# A minibinder meets Aste57867_14469

Our starting design is a 64-residue minibinder that lays two helices across its target, the Aphanomyces protein Aste57867_14469, or possibly one domain of it.

Target sequence: MVPPTTVICAGSAMEALLGGPDLVAYAQDAANAAKTKRMPLSHAMPGLFLAGAAPAKRLDLLQAHAISAVVNVGGGACPFPQAVEYLKIGVLDTGSTSMLPHFHATSDFIHRHVMEGRNVLVHCRGGFSRSPAVVAAYLVKYRRVSVDDALLVCRLGHPRSNPRANFLDDLHVFASSLE

Starting binder: MSEEKEEEVVEFYKKYYDYFINTQIEEAEEEGGKKLSPEEKLEIVEEVREEYKRGAKILLKILE

Here is the predicted structure of the unmutated complex.
């Protein structure tokens, strides 16, 4: 008896990503994997990372990912000024602060370094609100995606990305001003 | 956009797929105060699959 030939997939690579009919086995493997590793740095896209303050304090992680530019959004000290170029923005993570006045400067900084072939980290204290908002603003301005699409890209690379409502309002105002 | 570019995006997202699923499970268990059943975990995996399909199309546009 000849075993069945593996079907050559004619569909998109996206349909192959999940392995289709083996979702139950995958769900079991995912539950087991949750017990084994923390994610050290997250990507929004190749070359653009986001995080909280703890990974940003580890020079070994920055070097391992060839990060040479950092946007620090209210996340404390900039400890490695001889190794990376910093842009520091002092914005508190509260419902009464605005990111809007900073989005051009942060987006322009990210774009310049990305166009020079450098890897960029955007971080805040927690990595949940301010840094995803800054990354989303960049994607809206320079990659021409909607706010919702930019936030999805942030979430897929950094699942706890959840900018505060006032920062979401700021992103929508920013996006409208670029039209 | 070639099939090669689609495969590059898929390979990029494979690095985060397990992490994303595990984070969604953890958030749901935190909100509900109890562990999820295998069936509830499968629902999360199916939702993540659809989000990743949509996200991959967006990332392809970003990288063009």
């Amino acid at each position: 008896m000849v075993p069945p030939t593996t079907v050559i997939c004619a569909g998109s690579a996206m349909e192959a990503l999940l392995g289709g009919p083996d979702l139950v086995a995958y769900a079991q493997d995912a539950a087991n994997a949750a017990k084994t590793k923390r994610m050290p740095l997250s990507h929004a896209m190749p070359g653009l990372f986001l995080a909280g303050a703890a990974p940003a304090k580890r020079l070994d992680l920055l070097q391992a990912h060839a990060i040479s530019a950092v946007v620090n959004v209210g996340g404390g000290a900039c400890p490695f000024p001889q190794a990376v170029e910093y842009l520091k923005i002092g914005v508190l993570d509260t419902g009464s602060t605005s990111m809007l006045p900073h989005f051009h400067a942060t987006s322009d900084f990210i774009h310049r370094h990305v166009m020079e072939g450098r890897n960029v980290l955007v971080h805040c204290r927690g990595g949940f609100s301010r840094s995803p908002a800054v990354v989303a603003a960049y994607l809206v301005k320079y990659r021409r995606v909607s706010v919702d699409d930019a936030l999805l890209v942030c979430r897929l690379g950094h699942p706890r990305s959840n900018p505060r409502a006032n920062f979401l309002d700021d992103l929508h105002v920013f996006a409208s001003s670029l039209e | 956009m070639s099939e090669e570019k689609e495969e590059e995006v898929v390979e990029f997202y494979k690095k985060y797929y397990d992490y994303f699923i595990n984070t969604q499970i953890e958030e749901a268990e935190e909100e509900g105060g109890k562990k999820l059943s295998p069936e509830e975990k499968l629902e999360i995996v199916e939702e993540v699959r659809e989000e990743y399909k949509r996200g991959a199309k967006i990332l392809l546009k970003i990288l063009e």

The first helix sets aromatic side chains against the target's Y26, H43, L156 and P159. The second runs from the target's L23, past R155, to a largely nonpolar patch around L139 and V145.

No experiment stands behind these structures or binding outcomes; all are predictions. Each trial edits the incumbent, our best design so far, and is compared with it.

## Trial 1

The change is D18A+E26Q+E30I+A56R, and the predicted hold on the target is much looser. No reliable pose emerges. The binder gives up D18's hydrogen bond to the target's Y26 and puts a bulky arginine where A56 meets the target's M14. Either could hurt, but we cannot apportion blame.

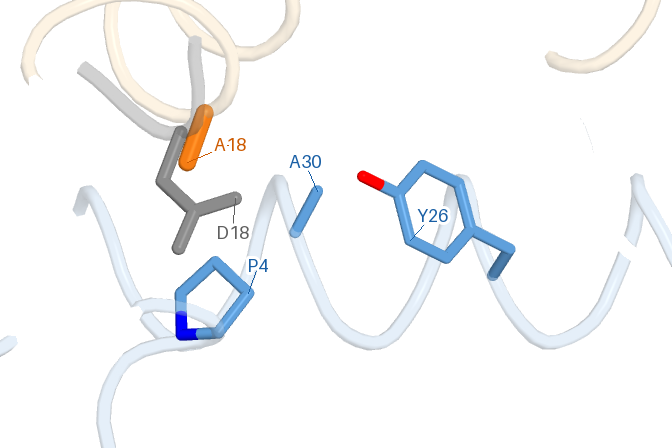
D18A near the target's P4, Y26 and A30, with the old side chain gray, the new one orange and target residues blue. These views use one predicted model apiece and draw its polar contacts as dashes; the text goes by what most predictions agree on, which may be fewer bonds.

## Trial 2

Judged against the incumbent, Q24N has a looser predicted hold. Neither side chain touches the target consistently, so contacts don't explain this. Asparagine suits helices less well than glutamine, which may matter here in the first helix.

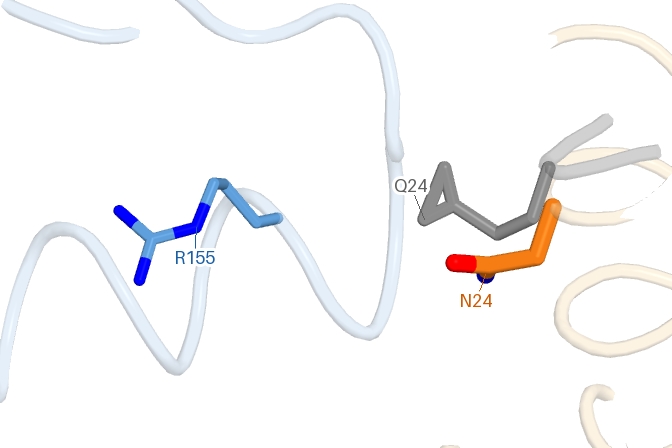
Q24N with the target's R155.

## Trial 3

If the binder acquires V10L+Y52F, the complex is predicted to be more stable, and this becomes our incumbent. Leucine meets the same target residues as valine: A13, M14 and L17. Phenylalanine stays against the target's L156 but gives up tyrosine's hydrogen bond to its backbone. Better nonpolar fit is plausible, though neither edit is tested alone.

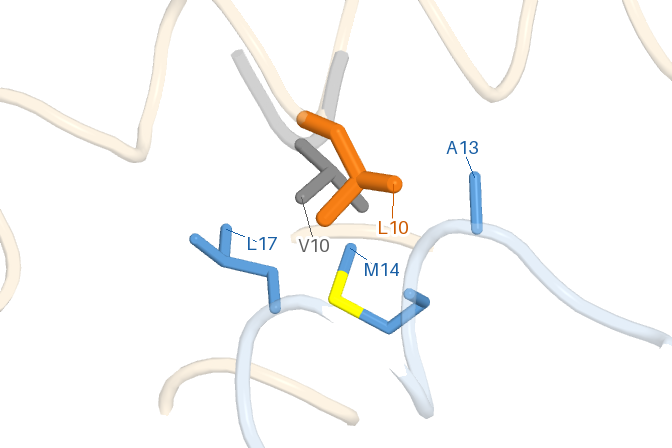
V10L beside the target's A13, M14 and L17.

## Trial 4

Grafting Y13M+Y17F+I58N+I62Q onto the incumbent greatly loosens its predicted grip. The binder cannot be placed with confidence. The two tyrosines had rested on the target's L156 and Y26, while the isoleucines covered the target's L139, V145 and V153. Putting polar amides on that greasy surface is a likely cost.

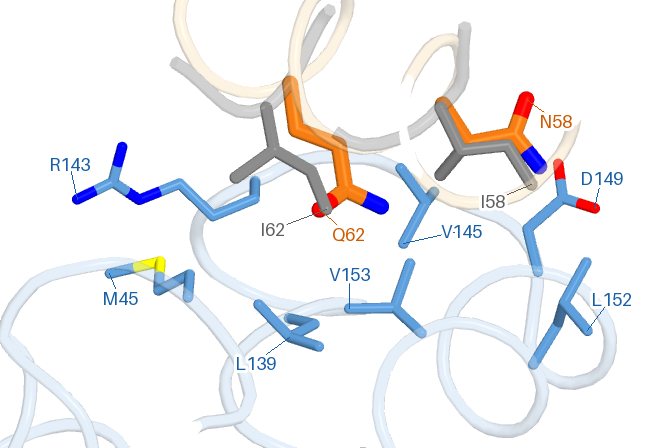
I62Q and I58N, laid onto the earlier design's pose, near the target's L139, R143, V145 and V153.

## Trial 5

The predicted affinity of I25F comes out about even. Isoleucine only grazes the target's A31, whereas the ring settles against the target's A30. Meanwhile, the binder's R49 loses a hydrogen bond to the backbone of the target's L18, perhaps cancelling any gain.

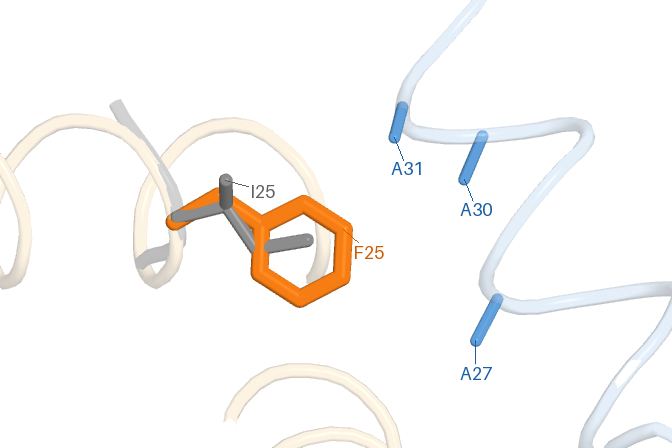
I25F by the target's A27, A30 and A31.

## Trial 6

Now the change is Y17L+L42A+E51A+I58T, and the modelled hold is far looser. There is no trustworthy pose to inspect. Smaller side chains replace those touching the target's Y26, L23 and V153, and the salt bridge to its R155 is removed. The losses may simply add up.

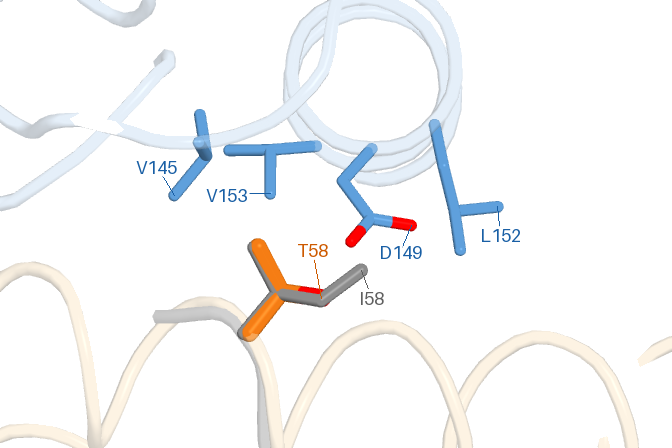
I58T among the target's V145, D149, L152 and V153.

## Trial 7

Against the incumbent, R54F+A56P is predicted to hold much more weakly. Its placement is uncertain. The original residues touch the target's L152 and M14, respectively. Proline is the natural suspect, since it breaks backbone hydrogen bonding within a helix, but the pair doesn't isolate it.

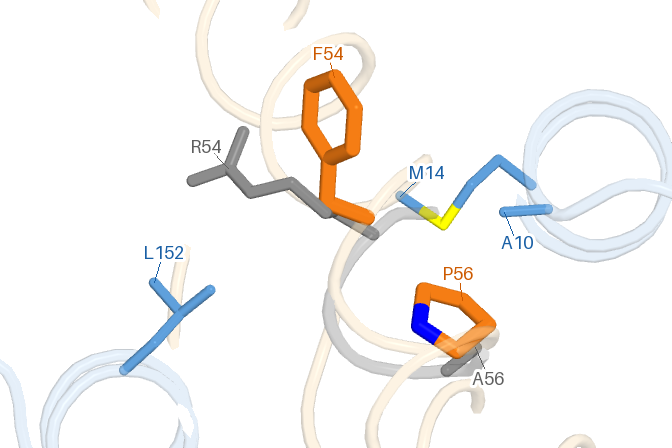
A56P and R54F with the target's A10, M14 and L152.

## Trial 8

With E46K+E51Y, the complex is expected to be about as stable as before. Binder position 46 just brushes the target's L23 with either charge. Tyrosine at 51 trades the salt bridge to the target's R155 for contact with its L152 and L156, so that bridge appears replaceable.

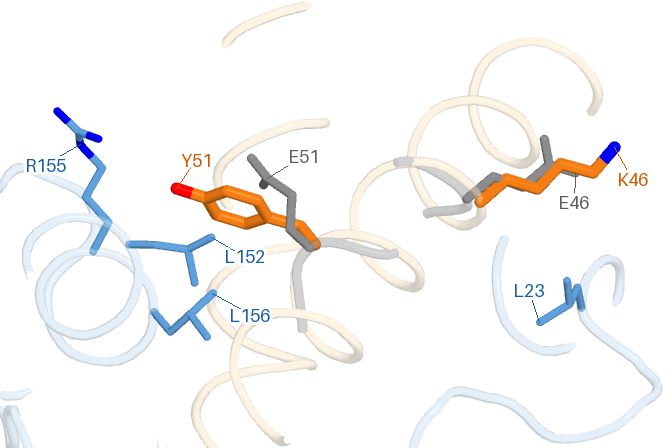
E51Y and E46K with the target's L23, L152, R155 and L156.

## Trial 9

Adding E46L leaves the predicted grip essentially unchanged. Leucine, like glutamate, only skims the target's L23. A nonpolar side chain presumably earns little when it buries so little surface.

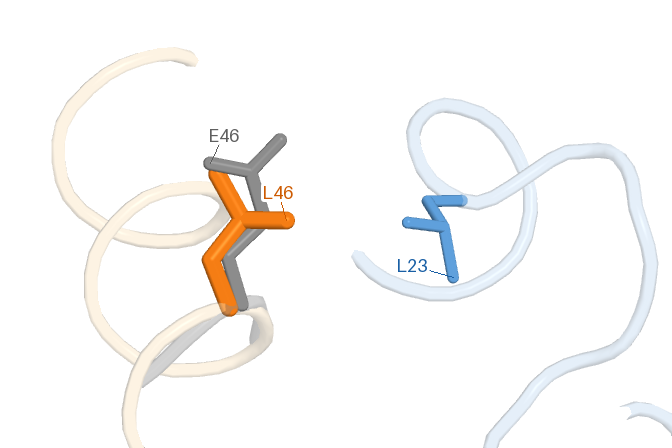
E46L near the target's L23.

## Trial 10

For Y17F+R54L, computed affinity comes out level with the incumbent's. Phenylalanine keeps a ring against the target's Y26 and also reaches L18, while leucine preserves contact with the target's L152. The binder's T23 loses touch with the target's P159. Y17F now looks an unlikely sole culprit for trial 4.

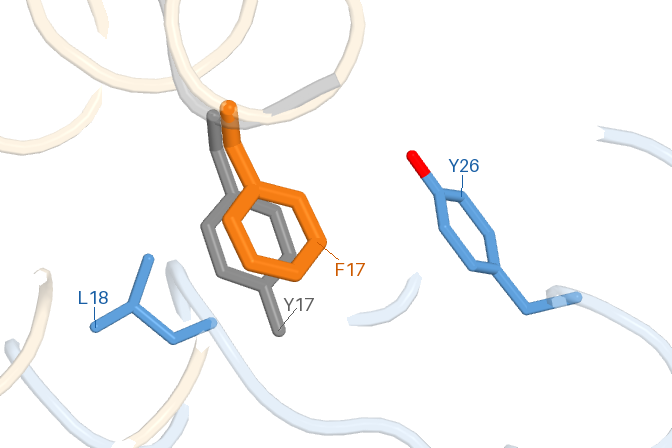
Y17F beside the target's L18 and Y26.

## Trial 11

The edit is I62R, and the predicted hold becomes much looser. Isoleucine nestles among the target's L139, R143, V145 and V153, with a backbone hydrogen bond to R143. Arginine still touches R143 and bonds to the backbone of the target's R144, but abandons the nonpolar residues. The binder's L63 also leaves the target's P46. This single edit suggests that the pocket wants a hydrophobic occupant, and that a new hydrogen bond is poor compensation.

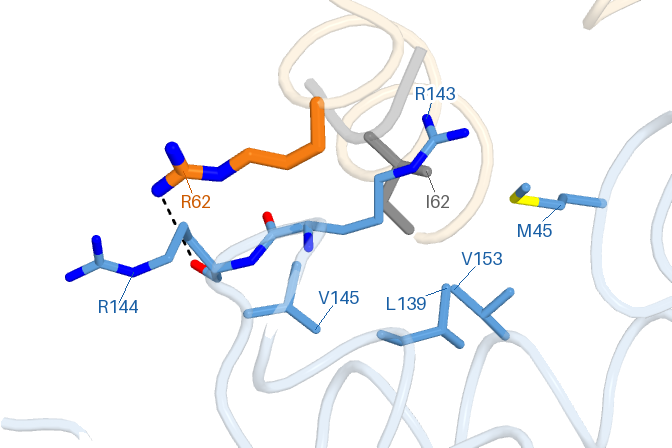
I62R among the target's L139, R143, R144, V145 and V153.

## Trial 12

Compared with the incumbent, F20N has a firmer predicted hold, so we carry it forward. Phenylalanine leans on the target's R155, L156 and P159. Asparagine keeps the P159 contact and hydrogen bonds to the backbone of R155 and L156. They lie near the end of a target helix, where carbonyls often lack partners, so the amide may act as a cap. The binder's R54 also gains a salt bridge to the target's D149.

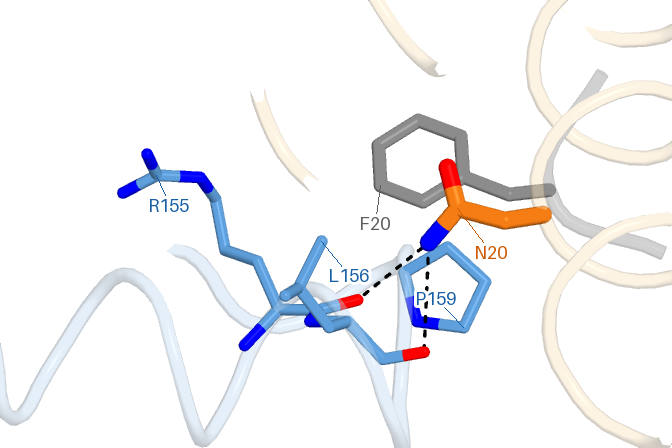
F20N with the target's R155, L156 and P159.

## Trial 13

Give the binder Y13A+E51D, and the modelled complex is more stable, making this the incumbent. Tyrosine had covered the target's L156; alanine touches the target's M14 instead, and the binder's F12 picks up L156. Aspartate stays against the target's L152 without the salt bridge to R155. Smaller residues may let the helices seat better, but the credit belongs to the pair.

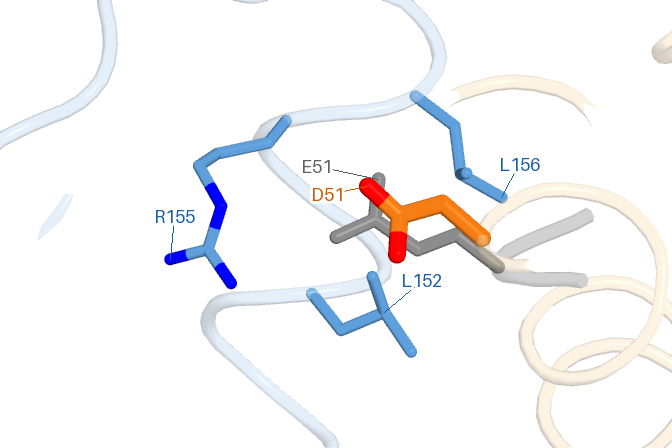
E51D near the target's L152, R155 and L156.

## Trial 14

Grafting on E7Q+K15Y+E27Q+F52M loosens the predicted grip. Binder position 7 makes no lasting contact either way, and Y15 gains contact with the target's M39. However, Q27 forfeits the salt bridge to the target's R160 and hardly reaches it. Methionine at 52 keeps the target's L156 but lets go of L18, which the ring also touched. Either loss could contribute.

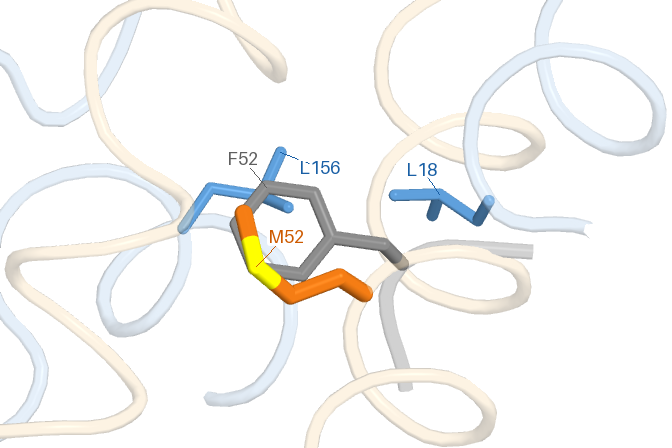
F52M with the target's L18 and L156.

## Trial 15

The computed affinity of E6I+F12L+Y19W+L42Y comes out far behind. The binder shifts on the target. Its F12 had spanned the target's H43, A44, M45 and L156, but leucine retains only H43. Tryptophan at 19 touches the target's P159 instead of M39, while I6 and Y42 lose their predecessors' contacts. Even the unedited Y16 loses its hydrogen bond to the backbone of the target's H43, suggesting that the damage spreads through the changed pose.

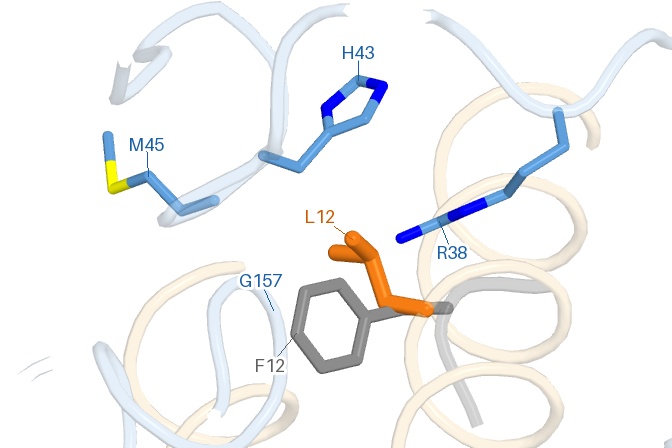
F12L, with the old binder laid onto the new pose, near the target's R38, H43, M45 and G157.

## Trial 16

The change is I25V+F52Y, and the predicted hold is neither tighter nor looser. Valine gives up a faint contact with the target's A30. Tyrosine keeps the target's L18 and L156 and restores the hydrogen bond to the L156 backbone. Either ring seems acceptable here.

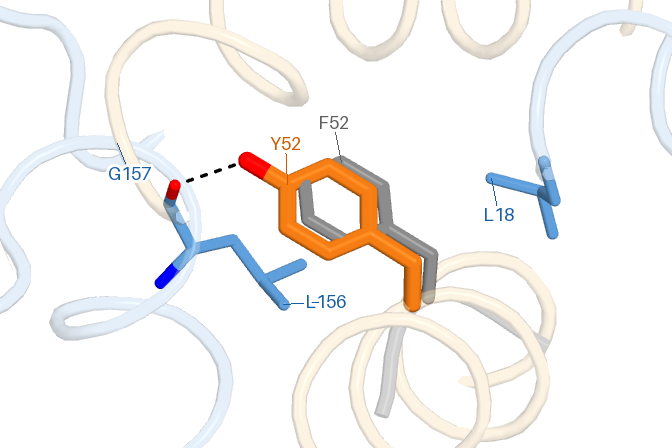
F52Y by the target's L18, L156 and G157.

## Trial 17

Judged against the incumbent, I21V+E27M+E31K+G32A has a firmer predicted hold, and we keep it. Valine retains contact with the target's Y26. Methionine lies along the target's R160 without a salt bridge, while the binder's E26 and E30 now pair with that arginine. Binder positions 31 and 32 remain off the interface, though alanine may steady the helix. No edit can be credited alone.

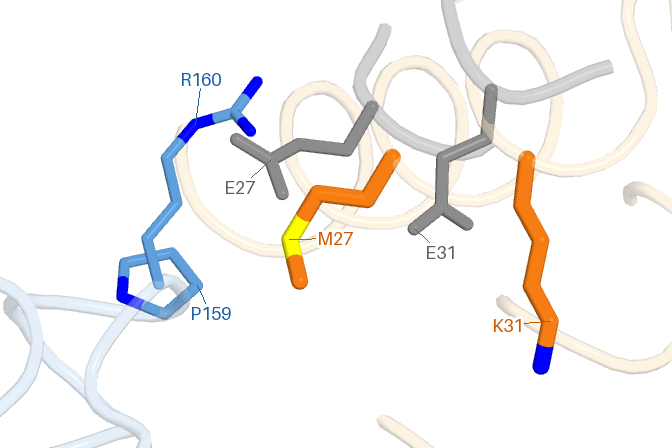
E27M and E31K with the target's P159 and R160.

## What this target wants

The best design is that of trial 17, predicted to bind far better than the start. It carries V10L, Y13A, F20N, I21V, E27M, E31K, G32A, E51D and Y52F.

Final binder: MSEEKEEEVLEFAKKYYDYNVNTQIEMAEEKAGKKLSPEEKLEIVEEVREDFKRGAKILLKILE

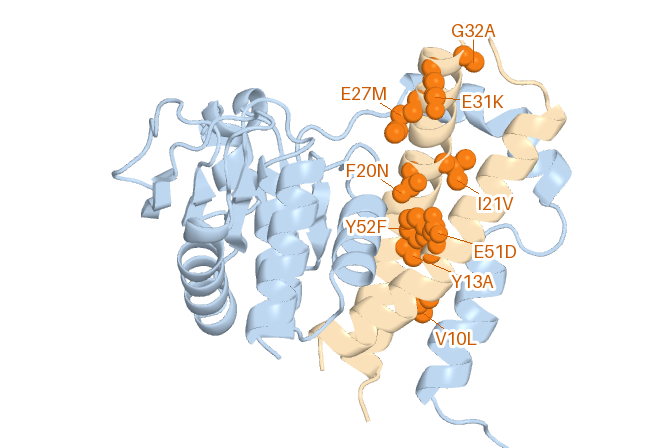
The final complex, with the target pale blue, the binder pale orange and side chains that differ from the start as orange spheres.

The clearest lessons come from single edits. The predictions favor isoleucine at binder position 62, in the pocket formed by the target's L139, V145 and V153, and asparagine at 20, bonding to the backbone of the target's R155 and L156.

With less certainty, they favor aromatic rings at binder positions 12, 17 and 52, nonpolar side chains at 10, 42 and 58, and alanine at 13 and 56. In the final model, the binder's Y16 and D18 hydrogen bond to the target's H43 and Y26, respectively, and acidic binder residues meet the target's R160. Binder positions 25, 46 and 51 appear forgiving.

The predictions argue against arginine at binder position 62 and asparagine at 24 and, more tentatively, against polar residues at 58, proline within the second helix, and disturbing several well-seated side chains at once.